Scientist: The target is a Cro/C1-type HTH DNA-binding domain-containing protein from Bittarella massiliensis: MNAELFRCRLAELIAQKGVSEVQMSRDLGRSKGYVQSLTSGRAMPTMKVFFQICDYLRLSPAQFFDVPEEGEQAEIIRRFLATDRATLRAIDELIRRIS

The starting nanobody is: QVQLVESGGGLVQAGDSLRLSCAASGRTFSDYDMGWFRQALGKEREFVAVIGRFFGSTYYTDSVKGRFTISRDNAKNTVYLQMNSLKPEDTAVYYCARALPNGLRRYSEEEGYDYWGQGTQVTVSS

Co-folded model of the target and the binder:
């Protein structure tokens, strides 16, 4: 699961930046297929290379992995967003009282 | 406000070396990627080099790889460009730039930088 998250996140960030995988591979000083091997899931970077990728994309490691969590917290947020306006107002009032 | 001041330019011969410096005023210098761009007479400003804020990774335009080295000294709020094996085609005004912290643009795009120095002339005679 964590390897799949890295692969998907890397592909998403590359698309957001409008950079080709071949060009990114060159910029990192690697063979032209290197980044594709990461986005396809055939390889994982070393931590050193991961830090180079973070600098390349101009993100901290925390920002690289800034995606919605799965699990109870994410499910609560999804449920919250699906709730009607009157119910959301009541929940908001409750949260303010216990804060 | 942030001010960026370049120095170290001059007239040199092909094959010579120069070291450019860029002093930044203000706090939080270490929070920003820093870059060098250059503009030759009659041409658009082009990316030369960048050094990352998180891990100090460096990236260069192809024409300067292996000849130029960007570095930074966060204690002195200074970024450097060591230029070796200079060629006449390196003749340009060199600009220091501070990147926007949001990371929305590629490091090679001018639009990703919010503060610029006034530039320093580098002239390489044949």

Where do they meet?

Colleague: On a mostly helical target patch including Lys17, Asp27, Phe51, Asp55 and Tyr56, plus the loop from Arg58 to Ser60. The nanobody mainly uses CDR2 and CDR3. Numbering is sequential along each chain, without an antibody scheme. All structures and outcomes here come from computation, not experiment.

Scientist: With that nanobody as the template, what about lysine in place of Tyr59 and methionine in place of Gly103?

Colleague: Tyr59, in CDR2, lies against target Asp27, Leu28, Asp55 and Tyr56; Gly103, in CDR3, hydrogen-bonds to target Lys17. Computed binding goes down sharply. No reliable pose emerges, and neither change can be blamed separately.

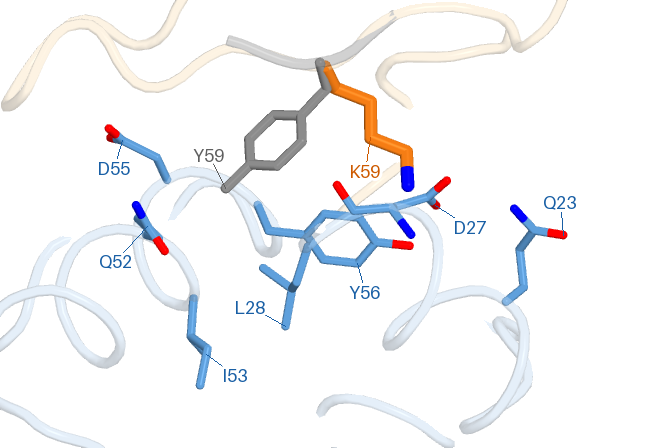
Lysine (orange) in place of Tyr59 (gray), overlaid on the earlier pose near target Asp27, Asp55 and Tyr56 (blue). The close-ups each come from a single predicted structure, whose polar contacts are dashed; the text goes by what most predictions agree on, which may be fewer bonds.

Scientist: And histidine in place of Arg106?

Colleague: This CDR3 arginine touches target Lys17, Val19 and the Gly18 backbone. The variant ranks about level, so the template stays. The pose shifts and histidine hydrogen-bonds to target Asp27 and Tyr56, perhaps an even trade.

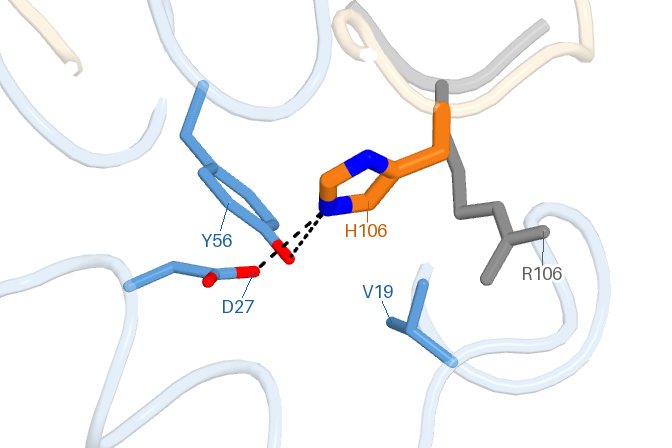
Histidine in place of Arg106 near target Asp27 and Tyr56, with the old binder overlaid on the new pose.

Scientist: Leucine in place of Phe55, with asparagine in place of Tyr107?

Colleague: Phe55, in CDR2, rests on target Phe51, Asp55 and Pro61. Tyr107, in CDR3, meets target Tyr56 and hydrogen-bonds to Asp27. The pair ranks lower. Losing two rings may cost packing, but there is no dependable pose to inspect.

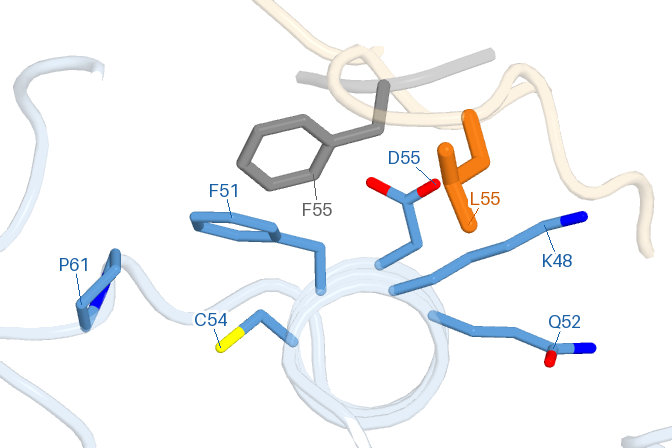
Leucine in place of Phe55, near target Phe51, Asp55 and Pro61.

Scientist: What about tryptophan in place of Tyr59, with histidine in place of Arg106?

Colleague: The tyrosine spans target Asp27 and Tyr56, while the arginine lies by target Lys17. This comes out far ahead in the prediction and becomes the template. Trp59 covers target Asp27, Asp55 and Tyr56 and hydrogen-bonds to the Asp27 backbone; His106 also bonds to that aspartate. Since histidine alone is neutral, the broader indole ring probably drives the gain, possibly with histidine's help.

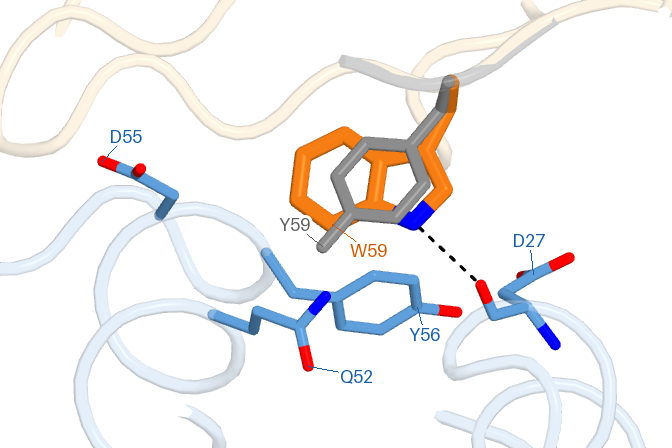
Tryptophan in place of Tyr59 near target Asp27 and Tyr56, with the old binder overlaid on the new pose.

Scientist: How does arginine in place of Ser57 fare?

Colleague: This CDR2 serine sits against target Gln52 and holds target Asp55 through backbone and side-chain hydrogen bonds. The variant ranks far lower, with no trustworthy pose. Despite its complementary charge, arginine may be too bulky here.

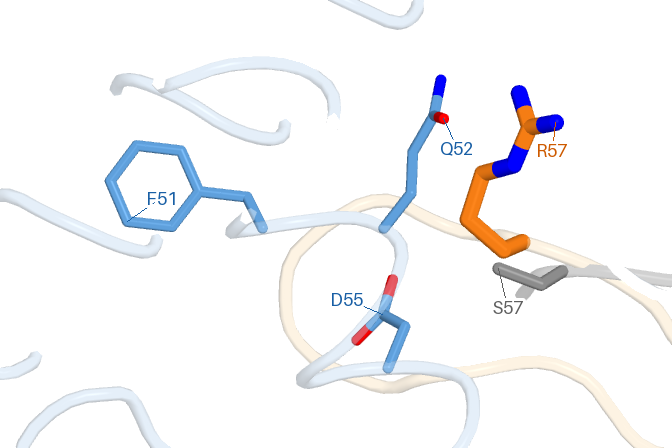
Arginine in place of Ser57, near target Phe51, Gln52 and Asp55.

Scientist: Suppose one step puts glutamate in place of Asp33, methionine in place of Phe55 and isoleucine in place of Leu104?

Colleague: Asp33, in CDR1, forms a salt bridge with target Arg58. Phe55 contacts target Phe51, Cys54, Asp55 and Pro61, and Leu104, in CDR3, grazes target Lys17. Computed binding goes down. Glu33 keeps the bridge but approaches the negative target Asp55, while Met55 leaves target Cys54 and Pro61 for Lys48 and Gln52. Ile104 stays peripheral. Either repulsion or altered packing could be responsible.

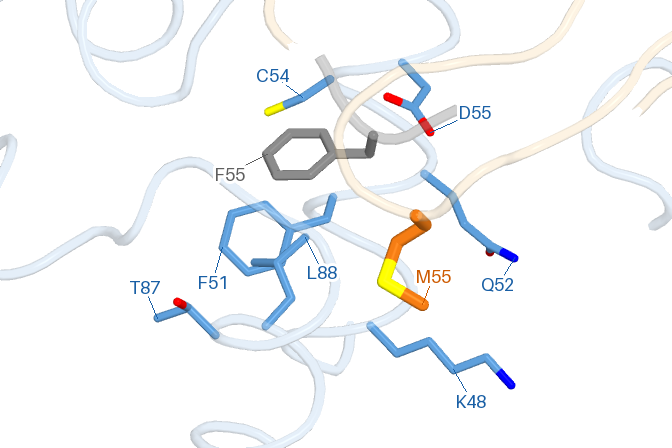
Methionine in place of Phe55, near target Lys48, Phe51 and Gln52.

Scientist: And isoleucine in place of Tyr107?

Colleague: The tyrosine lies against target Asp27 and Tyr56, hydrogen-bonding to the aspartate. The change comes out behind in the prediction. Isoleucine keeps only the Tyr56 contact, suggesting it lacks the ring's reach.

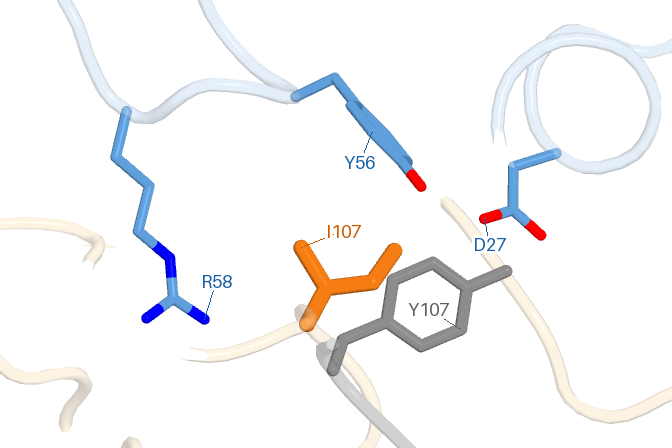
Isoleucine in place of Tyr107, near target Asp27, Tyr56 and Arg58.

Scientist: Isoleucine in place of Phe54, together with asparagine in place of Ser57?

Colleague: Phe54, in CDR2, covers target Leu59 and Ser60, and Ser57 grips target Asp55. This design ranks lower. Both replacements keep those contacts, and Asn57 adds a hydrogen bond to the target's Phe51 backbone. Trp59 loses its packing against target Asp27, but the contacts offer no clear explanation.

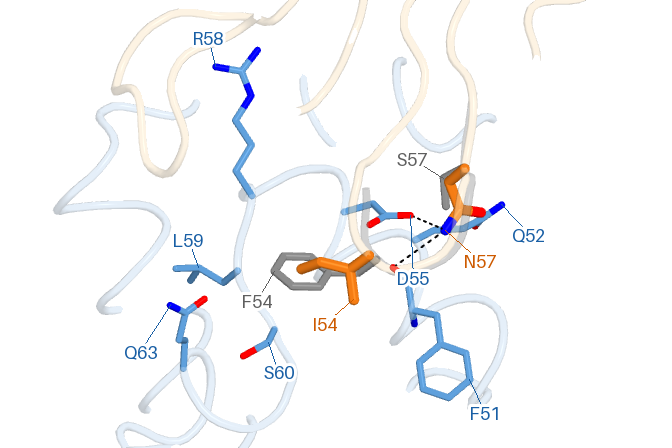
Asparagine in place of Ser57 and isoleucine in place of Phe54, near target Phe51, Asp55 and Leu59.

Scientist: What does glutamine in place of Tyr107 do?

Colleague: It removes the ring spanning target Asp27 and Tyr56. Computed binding goes down. Glutamine touches target Tyr56 and bonds to its backbone, but misses Asp27, against which Trp59 also stops packing. New hydrogen bonds elsewhere apparently cannot compensate.

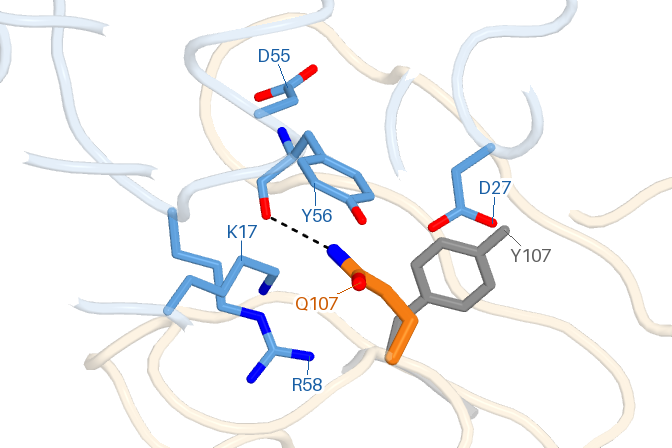
Glutamine in place of Tyr107, near target Asp27 and Tyr56.

Scientist: Threonine in place of Asp33, serine in place of Phe54 and threonine in place of Ser57?

Colleague: The originals engage the target's Arg58, its Leu59 and Ser60, and its Asp55, respectively. The trio falls far behind in the prediction and has no convincing pose. Disturbing several anchors together may be too much.

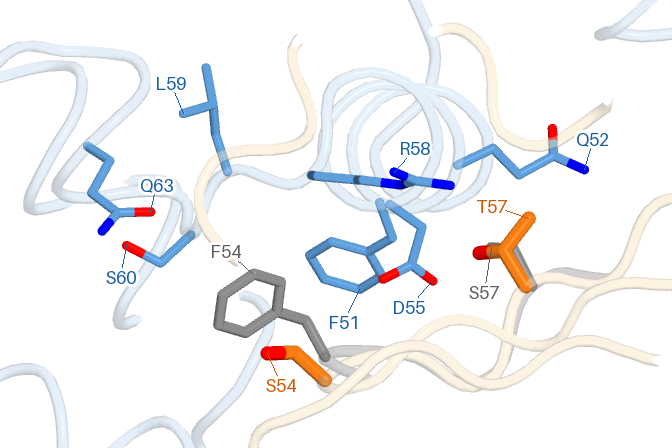
Serine in place of Phe54 and threonine in place of Ser57, overlaid on the earlier pose near target Asp55 and Leu59.

Scientist: How about proline in place of Asp33, phenylalanine in place of Ser57 and proline in place of His106?

Colleague: Those residues make polar contacts with target Arg58, Asp55 and Asp27, in that order. The result ranks much lower, and its placement is uncertain. None of the new side chains can hydrogen-bond, and prolines might distort the loops.

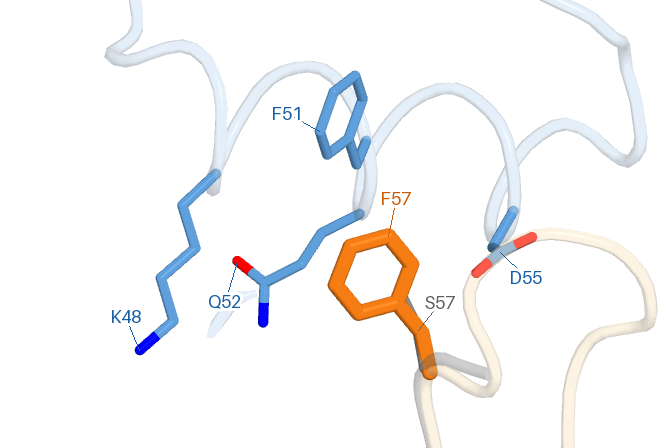
Phenylalanine in place of Ser57, overlaid on the earlier pose near target Gln52 and Asp55.

Scientist: Aspartate in place of Leu104, leucine in place of Arg105 and phenylalanine in place of Tyr107?

Colleague: In CDR3, Leu104 and Arg105 only brush target Lys17 and Arg58, respectively, while Tyr107 spans target Asp27 and Tyr56. Computed binding goes up, and all three enter the template. Asp104 forms a salt bridge with target Lys17, Leu105 remains marginal, and Phe107 keeps the packing without the hydrogen bond. The bridge may help, as may having no hydroxyl to bury; this step cannot separate them.

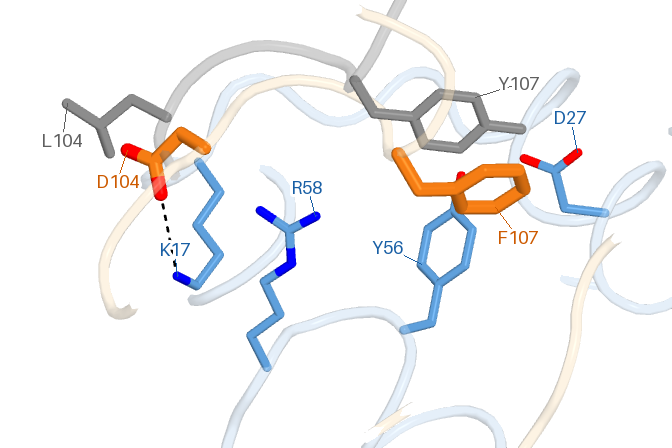
Phenylalanine in place of Tyr107 and aspartate in place of Leu104, near target Lys17, Asp27 and Tyr56.

Scientist: On that template, phenylalanine in place of Ser57 and proline in place of His106?

Colleague: Ser57 hydrogen-bonds to target Asp55, and His106 to target Asp27. Computed binding drops steeply. Phe57 reaches target Lys48 and Phe51, but both side-chain hydrogen bonds vanish, Pro106 merely skims target Arg58, and Asp104 loses packing against target Lys17. The added surface seems a poor substitute.

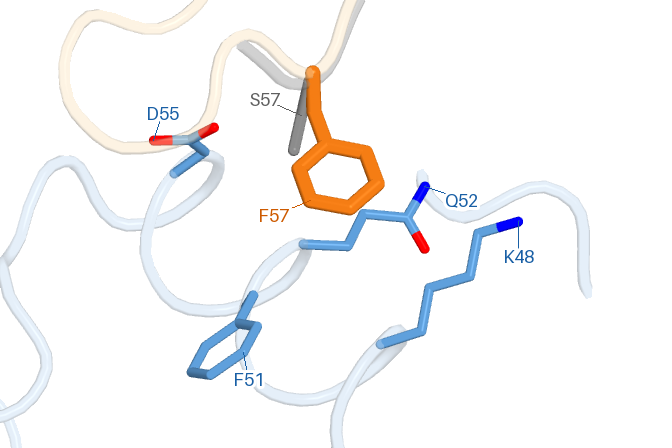
Phenylalanine in place of Ser57, near target Lys48, Phe51 and Asp55.

Scientist: What of glycine in place of Asp31, tyrosine in place of Phe54 and asparagine in place of Asp104?

Colleague: Asp31, in CDR1, has no stable partner. Phe54 lies along target Arg58 to Ser60, and Asp104 pairs with target Lys17. The ranking hardly moves, so the template stands. Tyr54 preserves the ring's contacts, and Asn104 touches the lysine without a salt bridge, suggesting that bridge is dispensable.

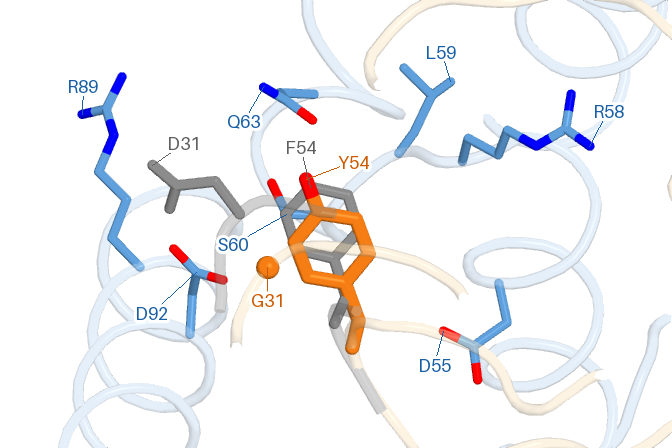
Tyrosine in place of Phe54 and glycine in place of Asp31, with target Arg58, Leu59 and Ser60.

Scientist: Aspartate in place of Thr28, and glutamine in place of Asp31?

Colleague: Neither CDR1 residue consistently touches the target. The prediction is roughly a tie, and neither change is kept. The replacements find no lasting partners either, which probably explains it.

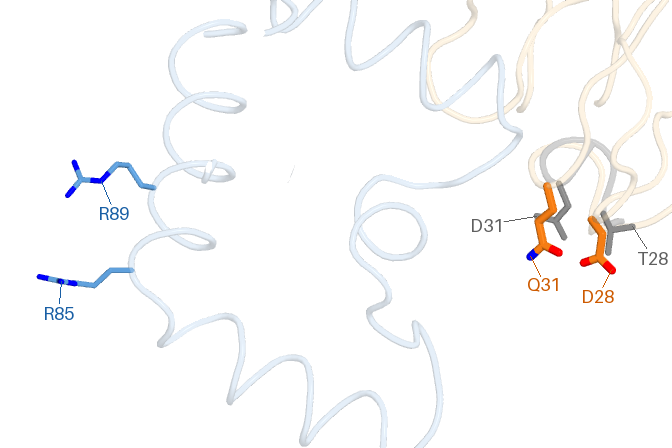
Glutamine in place of Asp31 and aspartate in place of Thr28, with target Arg85 and Arg89.

Scientist: And arginine back in place of Leu105?

Colleague: The leucine makes only glancing contact with target Arg58. Computed binding holds about steady, and leucine stays. Arginine bonds to that target residue through its backbone, so the side chain seems to matter little.

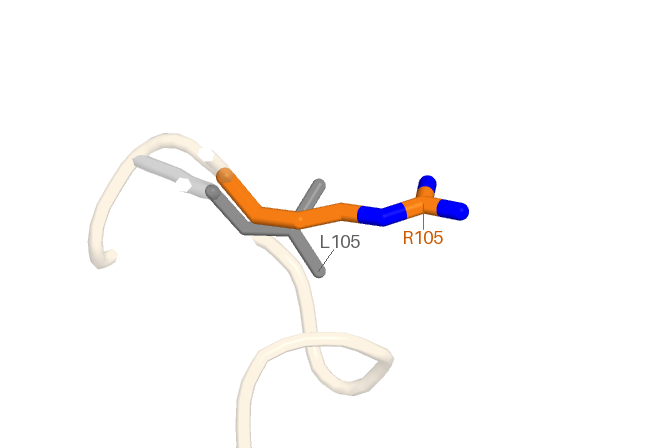
Arginine in place of Leu105, with no target residue near enough to draw.

Scientist: What about methionine in place of Gly52?

Colleague: This CDR2 glycine scarcely reaches target Asp55. The variant ranks higher and becomes the template. Methionine settles against target Asp55 and Arg58, although Ser57 loses contact with target Gln52. The flexible side chain plausibly fills space that glycine leaves empty.

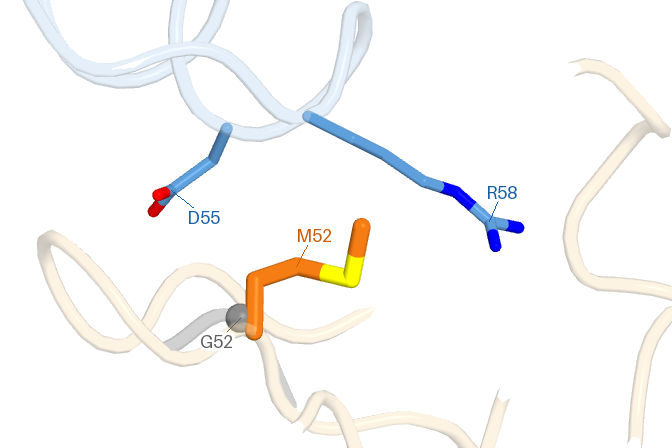
Methionine in place of Gly52, near target Asp55 and Arg58.

Scientist: Which design leads overall?

Colleague: The one carrying Met52, Trp59, Asp104, Leu105, His106 and Phe107. It ranks far above the start, with a confidently predicted interface: QVQLVESGGGLVQAGDSLRLSCAASGRTFSDYDMGWFRQALGKEREFVAVIMRFFGSTWYTDSVKGRFTISRDNAKNTVYLQMNSLKPEDTAVYYCARALPNGDLHFSEEEGYDYWGQGTQVTVSS

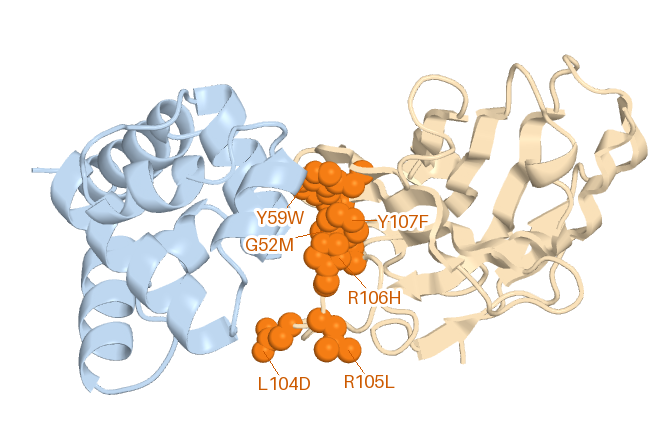
The final complex, with the target pale blue, the binder pale orange and side chains differing from the start as orange spheres.

Scientist: So what does this target want from a binder?

Colleague: The predictions favor a CDR2 that surrounds target Asp55 with backbone hydrogen bonds from binder positions 54 to 57, with a small serine at 57 adding its hydroxyl. Around that core, they favor broad packing from the binder: methionine at 52, a ring at 54 along the target loop, phenylalanine at 55 against target Phe51 and Pro61, and tryptophan at 59 across target Asp27 and Tyr56.

In CDR3, they favor a ring at 107, whose hydroxyl appears optional, beside a His106 that bonds to target Asp27. Binder positions 28, 31 and 105 look tolerant, and 104 seems to accept aspartate or asparagine.

They argue against arginine at 57 and against isoleucine or glutamine at 107. Other replacements of Ser57, changes to Asp33, loop prolines and loss of the rings at 54, 55 or 59 also rank lower, but only in combinations, so their individual costs remain uncertain.